# Substitutions in a nanobody against a Trueperella helix-turn-helix protein

The target is a helix-turn-helix domain-containing protein from Trueperella, or possibly one domain of it.

Target sequence: MKKTTNRHWRYSVKLASNEAFRTFLDFRGMSYRELAEKAGCSKALIGFLAAGKVTHTSDSIAKGIAKALDVPLGALFLPEVSTVSQVSSGKVSAS

Starting nanobody, numbered sequentially along the chain: EVQLVESGGGVVQPGGSLRLSCVASRILTGKDIMAWYRQTPGNQRDWLATILPGDLTVYADSVKGRFTVSRDNAKNTVYLQMNSLRPEDTALYYCRDYGTQYWGQGTLVTVSS

A model of the two together, with the target as the first chain:
Amino acid sequence: MKKTTNRHWRYSVKLASNEAFRTFLDFRGMSYRELAEKAGCSKALIGFLAAGKVTHTSDSIAKGIAKALDVPLGALFLPEVSTVSQVSSGKVSAS
Amino acid sequence: EVQLVESGGGVVQPGGSLRLSCVASRILTGKDIMAWYRQTPGNQRDWLATILPGDLTVYADSVKGRFTVSRDNAKNTVYLQMNSLRPEDTALYYCRDYGTQYWGQGTLVTVSS
């Protein structure tokens, strides 16, 4: 860990619109539980995203949600990289 | 059975504008979800823009601020206004009806000096 600029990566995606998210859910006739099961996340997270109480999630969960709803990832989530810090070991954060 | 017909493609110089149309063979309402995609040879179709109920719109980052999706349900038509076109916007442009999973045949846009 020598001679490096310590930067911590936070890879997350932002829900573009919780209204759009609820609209896609309603359009597909899918419950929060059904979506959570297909996307591999908790029903609580789906509920928080739909209510706008949480606006960010992991890339993996976002892809799962988009696949489950059969909509483009970008129609639901925007890529965001918060406070970019370059990790000297050449990877996203070690955690 | 639903058919979608895209039109309005053509050859345009960089910085130019085009307006694409997508006419559906079924009655569209404000509850329908319609989208625009594009495709270059050898690649997957790339999503560009979606219009949802309440005329809520979402855009891919690559076209945000340059492209505008809209619709006129009286004409069963969805539009894509494309401004500030770049050579990388050269593609076949498709409309998609999310209710029926149908695609149009595409309209070619070529951006070249």

Nothing here is measured: every structure and every effect on binding is a computed prediction.

## G54K and G99R

Change: G54K in the binder's CDR2 loop and G99R in CDR3. Predicted effect on its hold on the target: tighter.

G99 only grazes the target's F27, whereas R99 rests against it. Arginine's long chain and flat, charged tip both suit an aromatic ring. K54 brushes the target's acidic E19, where glycine had no lasting contact. The F27 contact is the likelier source of the gain, though the substitutions arrive together and cannot be separated. Both enter the baseline, the best design so far.

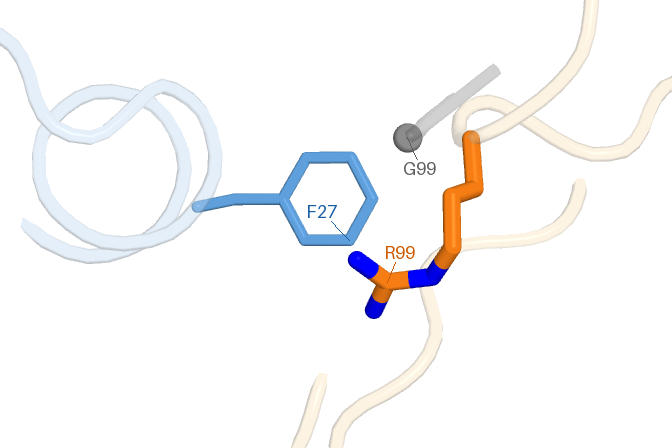
G99R beside the target's F27, with the old side chain in gray, the new one in orange and the target in blue. Throughout, dashed lines are the polar contacts of just the one model drawn; the discussion ignores those that don't recur across predictions.

## Y59M

Applied to this binder, Y59M in CDR2 is predicted to be neutral for binding the target.

Neither tyrosine nor methionine keeps up any contact with the target, so trading a ring for a flexible chain probably leaves the interface undisturbed. The baseline keeps Y59.

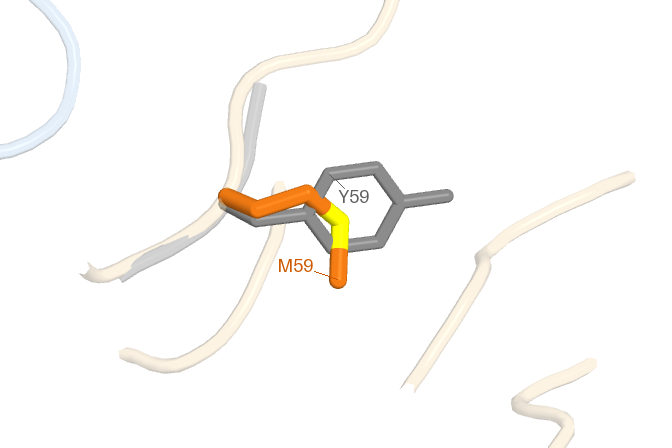
Y59M, with no target residue near enough to draw.

## Y98P

For Y98P in CDR3, the predicted call is much worse.

The binder's Y98 lies against a hydrophobic patch formed by the target's F24, F27, V71 and P72, and its backbone hydrogen bonds to the target's R28. The mutant has no reliable placement on the target. Proline removes the large side chain, restricts the backbone and lacks an amide hydrogen, any of which could unsettle this part of the loop. Y98 stays.

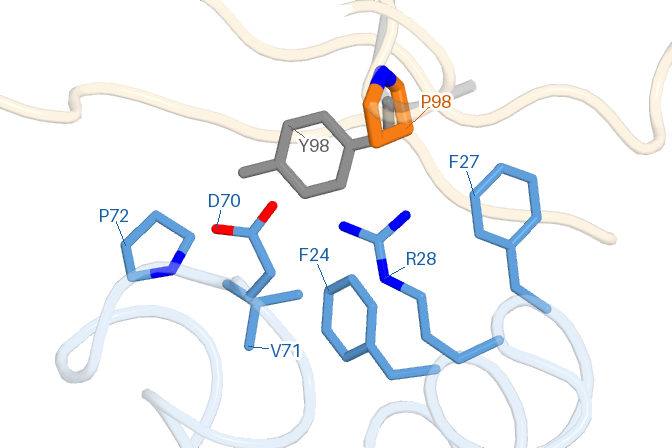
Y98P overlaid on the earlier design's pose, with the target's F24, F27, R28, V71 and P72.

## Y98W and R99Y

This mutant combines Y98W and R99Y in CDR3, and its predicted hold on the target is far looser.

Both residues it replaces touch the target's F27, and Y98 also covers the neighboring hydrophobic patch. No convincing pose emerges, so there are no new contacts to inspect. Adjacent bulky rings may be hard to accommodate, or losing the arginine may be enough by itself. Neither substitution is kept.

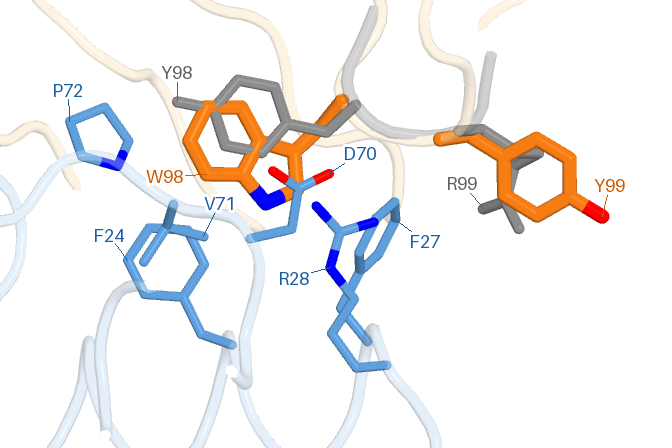
Y98W and R99Y overlaid on the earlier design's pose, near the target's F24, F27, R28 and P72.

## P53D and Y98D

Together, P53D in CDR2 and Y98D in CDR3 are predicted to be detrimental to binding.

In the baseline, P53 leans on the target's T23 and Y98 on the patch around F24 and F27. The mutant's position is again uncertain. Aspartate is costly to strip of water and would be a poor partner for that patch, even with the target's positive R28 nearby, but P53D may share the blame. The baseline stands.

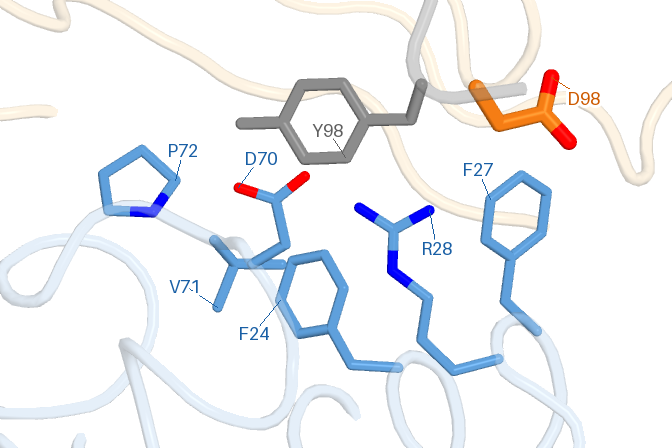
Y98D overlaid on the earlier design's pose, among the target's F24, F27, R28, D70 and P72.

## L52K and V58I

L52K with V58I, both in CDR2, comes out much worse in the prediction.

The binder's L52 nestles against A20, T23 and F24 on a target helix, while V58 meets the target's A75. The mutant cannot be placed with confidence. Putting a charge on that largely nonpolar helix face seems the more disruptive step, although isoleucine's extra carbon could also crowd A75. Both substitutions are dropped.

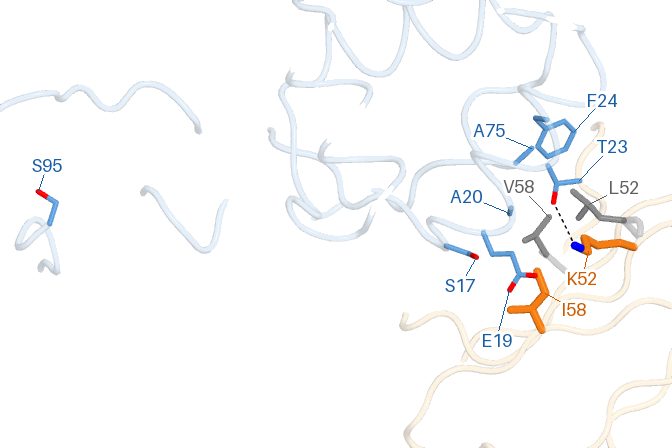
L52K and V58I, with target residues including A20, T23, F24 and A75.

## Q101G

Change: Q101G in CDR3. Expected effect on the binder's grip: tighter.

The contacts do not explain this, since neither glutamine nor glycine engages the target in a lasting way. Glycine allows backbone angles that other residues disfavor and might help the loop settle, but that is a guess. Q101G joins the baseline.

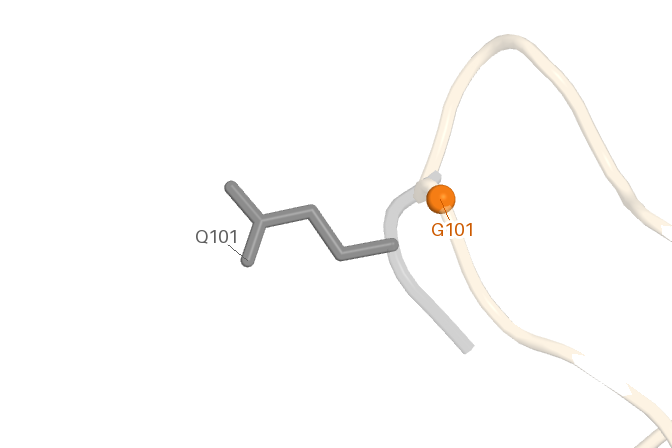
Q101G, with no target residue within drawing range.

## D32K and Y98F

Applied to the new baseline, D32K in CDR1 and Y98F in CDR3 are predicted to weaken binding.

D32 skims the target's F27, and K32 loses even that. F98 keeps contact with the target's F27 and P72 and the backbone hydrogen bond to R28, but no longer reaches F24 or V71. The ring may sit differently without its hydroxyl, or the charge reversal at 32 may be responsible. Neither is carried forward.

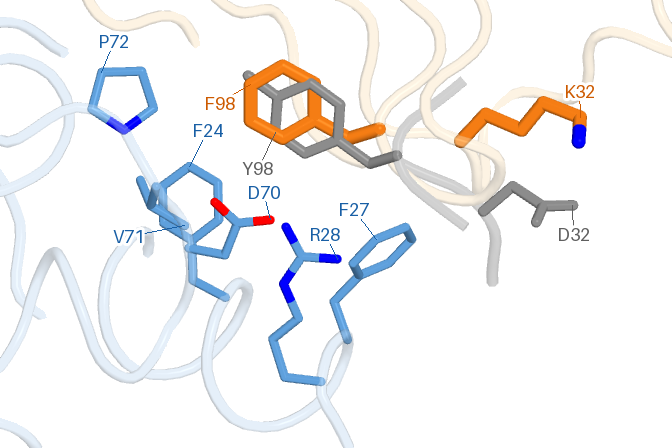
Y98F and D32K, with the target's F24, F27, R28, V71 and P72.

## L56R

For L56R in CDR2, the computed verdict is far worse.

L56 lies against the target's E19 and A20. Arginine gives up those contacts and hydrogen bonds to the target's S17 instead, with no salt bridge to E19. The binder's L52 also loses touch with the target's F24. An exposed hydrogen bond, which must compete with water, appears to be poor compensation for the lost packing. L56 stays.

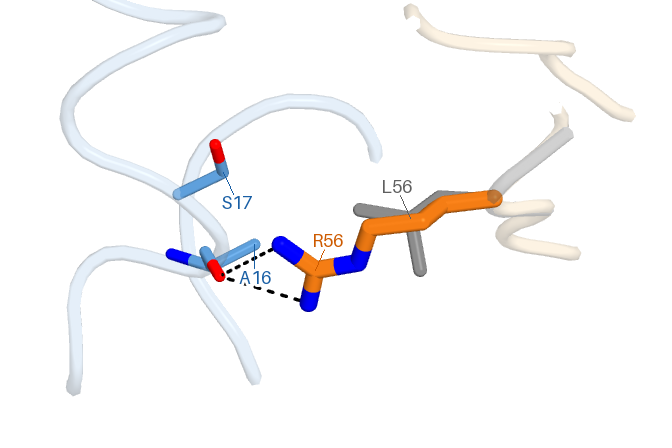
L56R near the target's A16 and S17, with the old binder overlaid on the new pose.

## R99M

With R99M in CDR3, the binder's modelled hold on the target is much looser.

Methionine lies against the target's F27 just as arginine does, so the contacts alone do not account for the drop. What goes missing is the flat, positively charged guanidinium group, which may interact favorably with the ring or help shape the loop. This single substitution suggests that arginine supplies more than nonpolar bulk, and the baseline retains it.

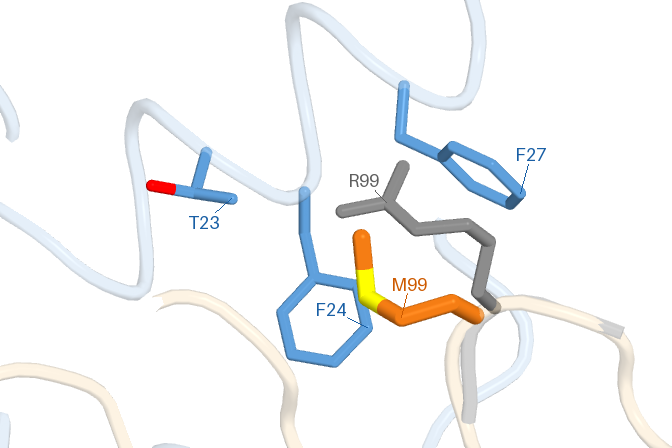
R99M beside the target's T23, F24 and F27, with the old binder overlaid on the new pose.

## P53S and Y98L

Applied to this binder, P53S in CDR2 and Y98L in CDR3 are predicted to be beneficial for binding.

S53 gives up proline's contact with the target's T23. L98 keeps the target's F27 and the backbone hydrogen bond to R28, but lets go of F24, V71 and P72. The shrinking footprint offers no obvious explanation for the gain. Leucine may fit more comfortably beside F27, or serine may relax CDR2. Both go into the baseline, with the credit unassigned.

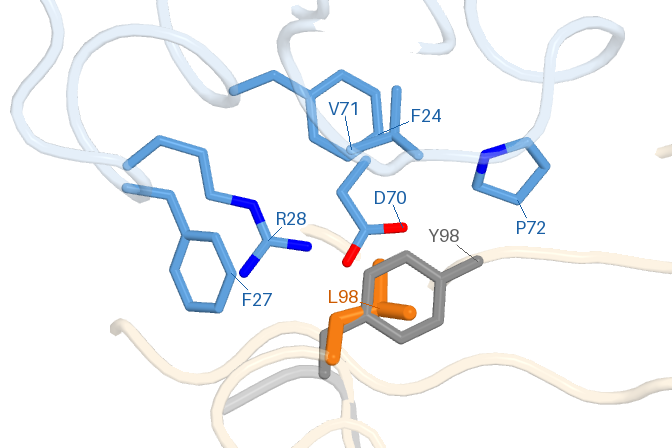
Y98L, with the target's F24, F27, R28, V71 and P72.

## T50Y

For T50Y in CDR2, the predicted call is no real difference.

In the current baseline, T50 touches the target's F24. Tyrosine keeps that contact and extends to V71, P72 and A75, but the binder's L98 loses its backbone hydrogen bond to the target's R28. The gain and the loss may roughly cancel. The baseline keeps T50.

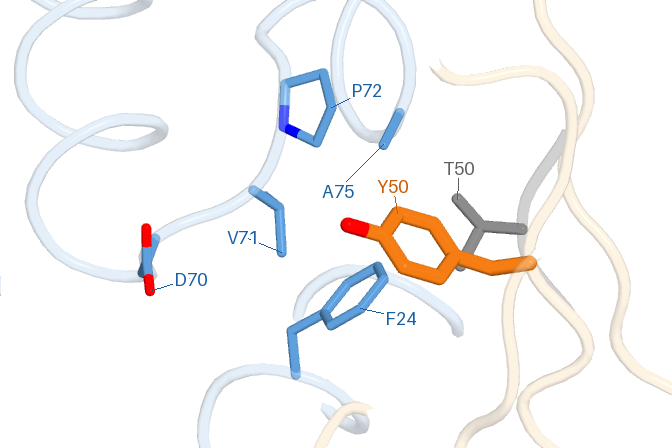
T50Y, with the target's F24, V71, P72 and A75.

## D32I and R99V

Change: D32I in CDR1 and R99V in CDR3. Predicted effect on the hold: far looser.

I32 loses aspartate's faint contact with the target's F27. V99 still meets F27, adding T23 and a backbone hydrogen bond to R28, but the whole binder shifts. Its I33 trades the target's F27 for A20, its T50 trades F24 for A75, its L52 leaves A20, and its V58 picks up L78.

The rearrangement thus costs contacts with the target's exposed rings. The result agrees with R99M in suggesting that a nonpolar residue cannot stand in for arginine, though D32I may contribute. The mutant is set aside.

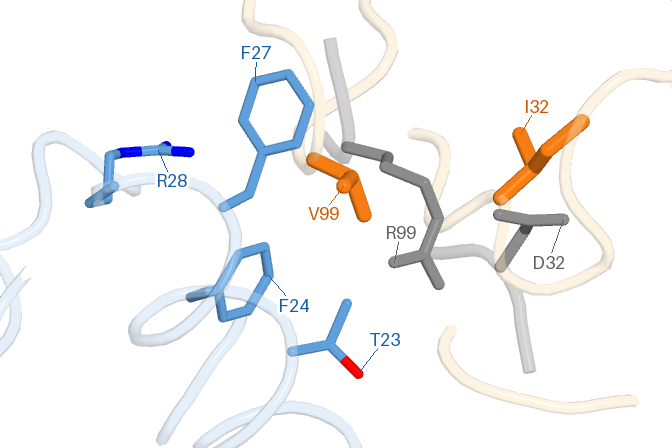
R99V and D32I near the target's T23, F24, F27 and R28, with the old binder overlaid on the new pose.

## R96H and L98W

R96H and L98W, both in CDR3, are together predicted to be strongly detrimental to binding.

The binder's R96 forms a salt bridge with the target's D70 in the starting design, but has no persistent contact in this baseline, and neither does histidine. W98 reaches the target's F24, V71 and P72 while abandoning F27 and the hydrogen bond to R28. The binder's T50 comes off F24, and its D61 gains a contact with the target's P79.

Both mutants carrying W98 fare badly, which hints that tryptophan is too large here, although it is never tried alone. The baseline is unchanged.

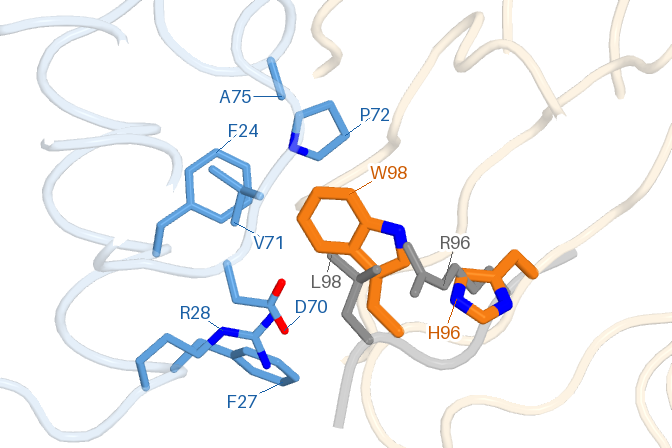
L98W and R96H, with target residues including F24, F27, R28, D70 and P72.

## T50F and L56F

The computed call on T50F with L56F, both in CDR2, is worse.

F50 spreads from the target's F24 to V71, P72 and A75, as tyrosine did. F56 leaves the target's E19 and covers A20, T23 and F24, exactly the residues that the binder's L52 now loses. The new ring seems to displace a well-placed leucine. Since T50Y was neutral, L56F is the likelier cause, though this is not tested directly. Neither is adopted.

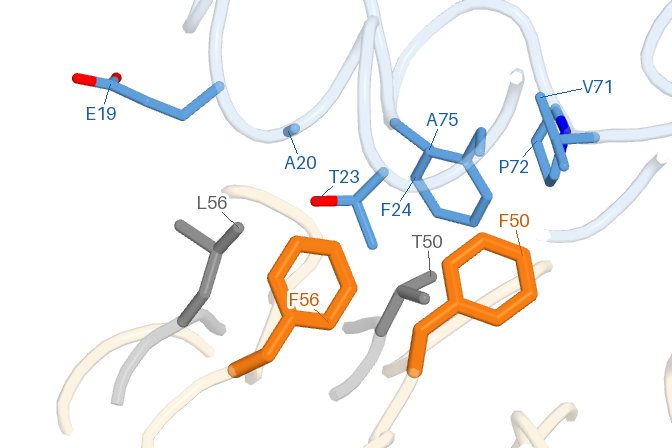
T50F and L56F, with target residues including A20, T23, F24, V71, P72 and A75.

## T50A and L98G

This mutant carries T50A in CDR2 and L98G in CDR3, and its expected grip on the target is much weaker.

A50 no longer reaches the target's F24, and G98 has no side chain to lay against F27. The backbone hydrogen bond to the target's R28 survives, so it seems unable to make up for the missing side chains. Both substitutions are discarded.

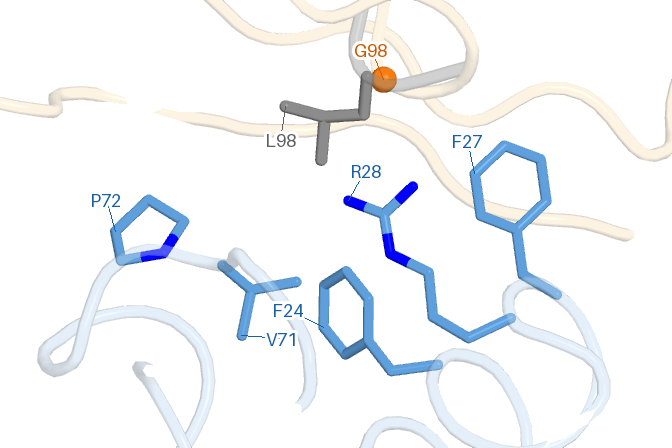
L98G, with the target's F24, F27, R28, V71 and P72.

## The resulting design and what the target wants

The best design overall carries P53S, G54K, Y98L, G99R and Q101G. It is predicted to bind far better than the starting nanobody, with moderate confidence in the modelled interface.

Final sequence: EVQLVESGGGVVQPGGSLRLSCVASRILTGKDIMAWYRQTPGNQRDWLATILSKDLTVYADSVKGRFTVSRDNAKNTVYLQMNSLRPEDTALYYCRDLRTGYWGQGTLVTVSS

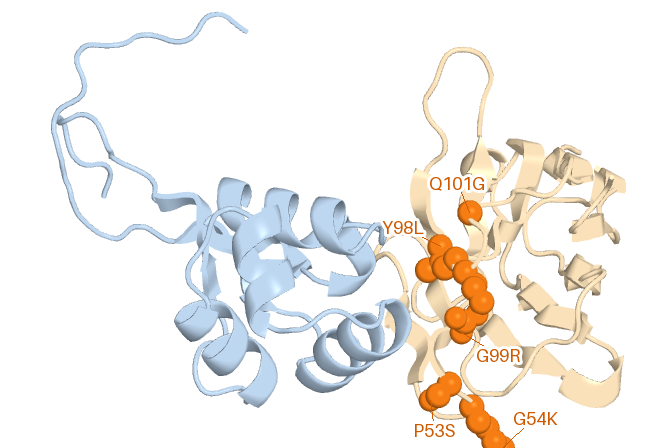
The final complex, with the target in pale blue, the binder in pale orange and the side chains that differ from the start as orange spheres.

The predictions favor a mostly hydrophobic interface centered on the target's F24 and F27. The binder's I33 touches both rings, T50 meets F24, and the leucines at 52 and 56 cover the same helix from E19 to F24. Beside that helix, the framework residue W47 lies against the target's P72, G74 and A75, with V58 also on A75. I33 and W47 are never varied, so their importance is inferred from contacts alone.

In CDR3, the favored arrangement is a medium-sized hydrophobic residue at 98, touching F27 with its backbone bonded to R28, followed by arginine at 99. Leucine at 98 earns its place only in company with serine at 53. Glycine at 101 is favored without any steady contact, while 59 tolerates methionine and 50 tolerates tyrosine.

The predictions argue most directly against proline at 98, methionine at 99 and arginine at 56. Paired substitutions also caution against a charge at 52, a ring at 56, other replacements for R99, and tryptophan, aspartate or glycine at 98. Overall, they favor side chains that fit around F24 and F27 without displacing their neighbors, even when a larger residue would touch more of the target.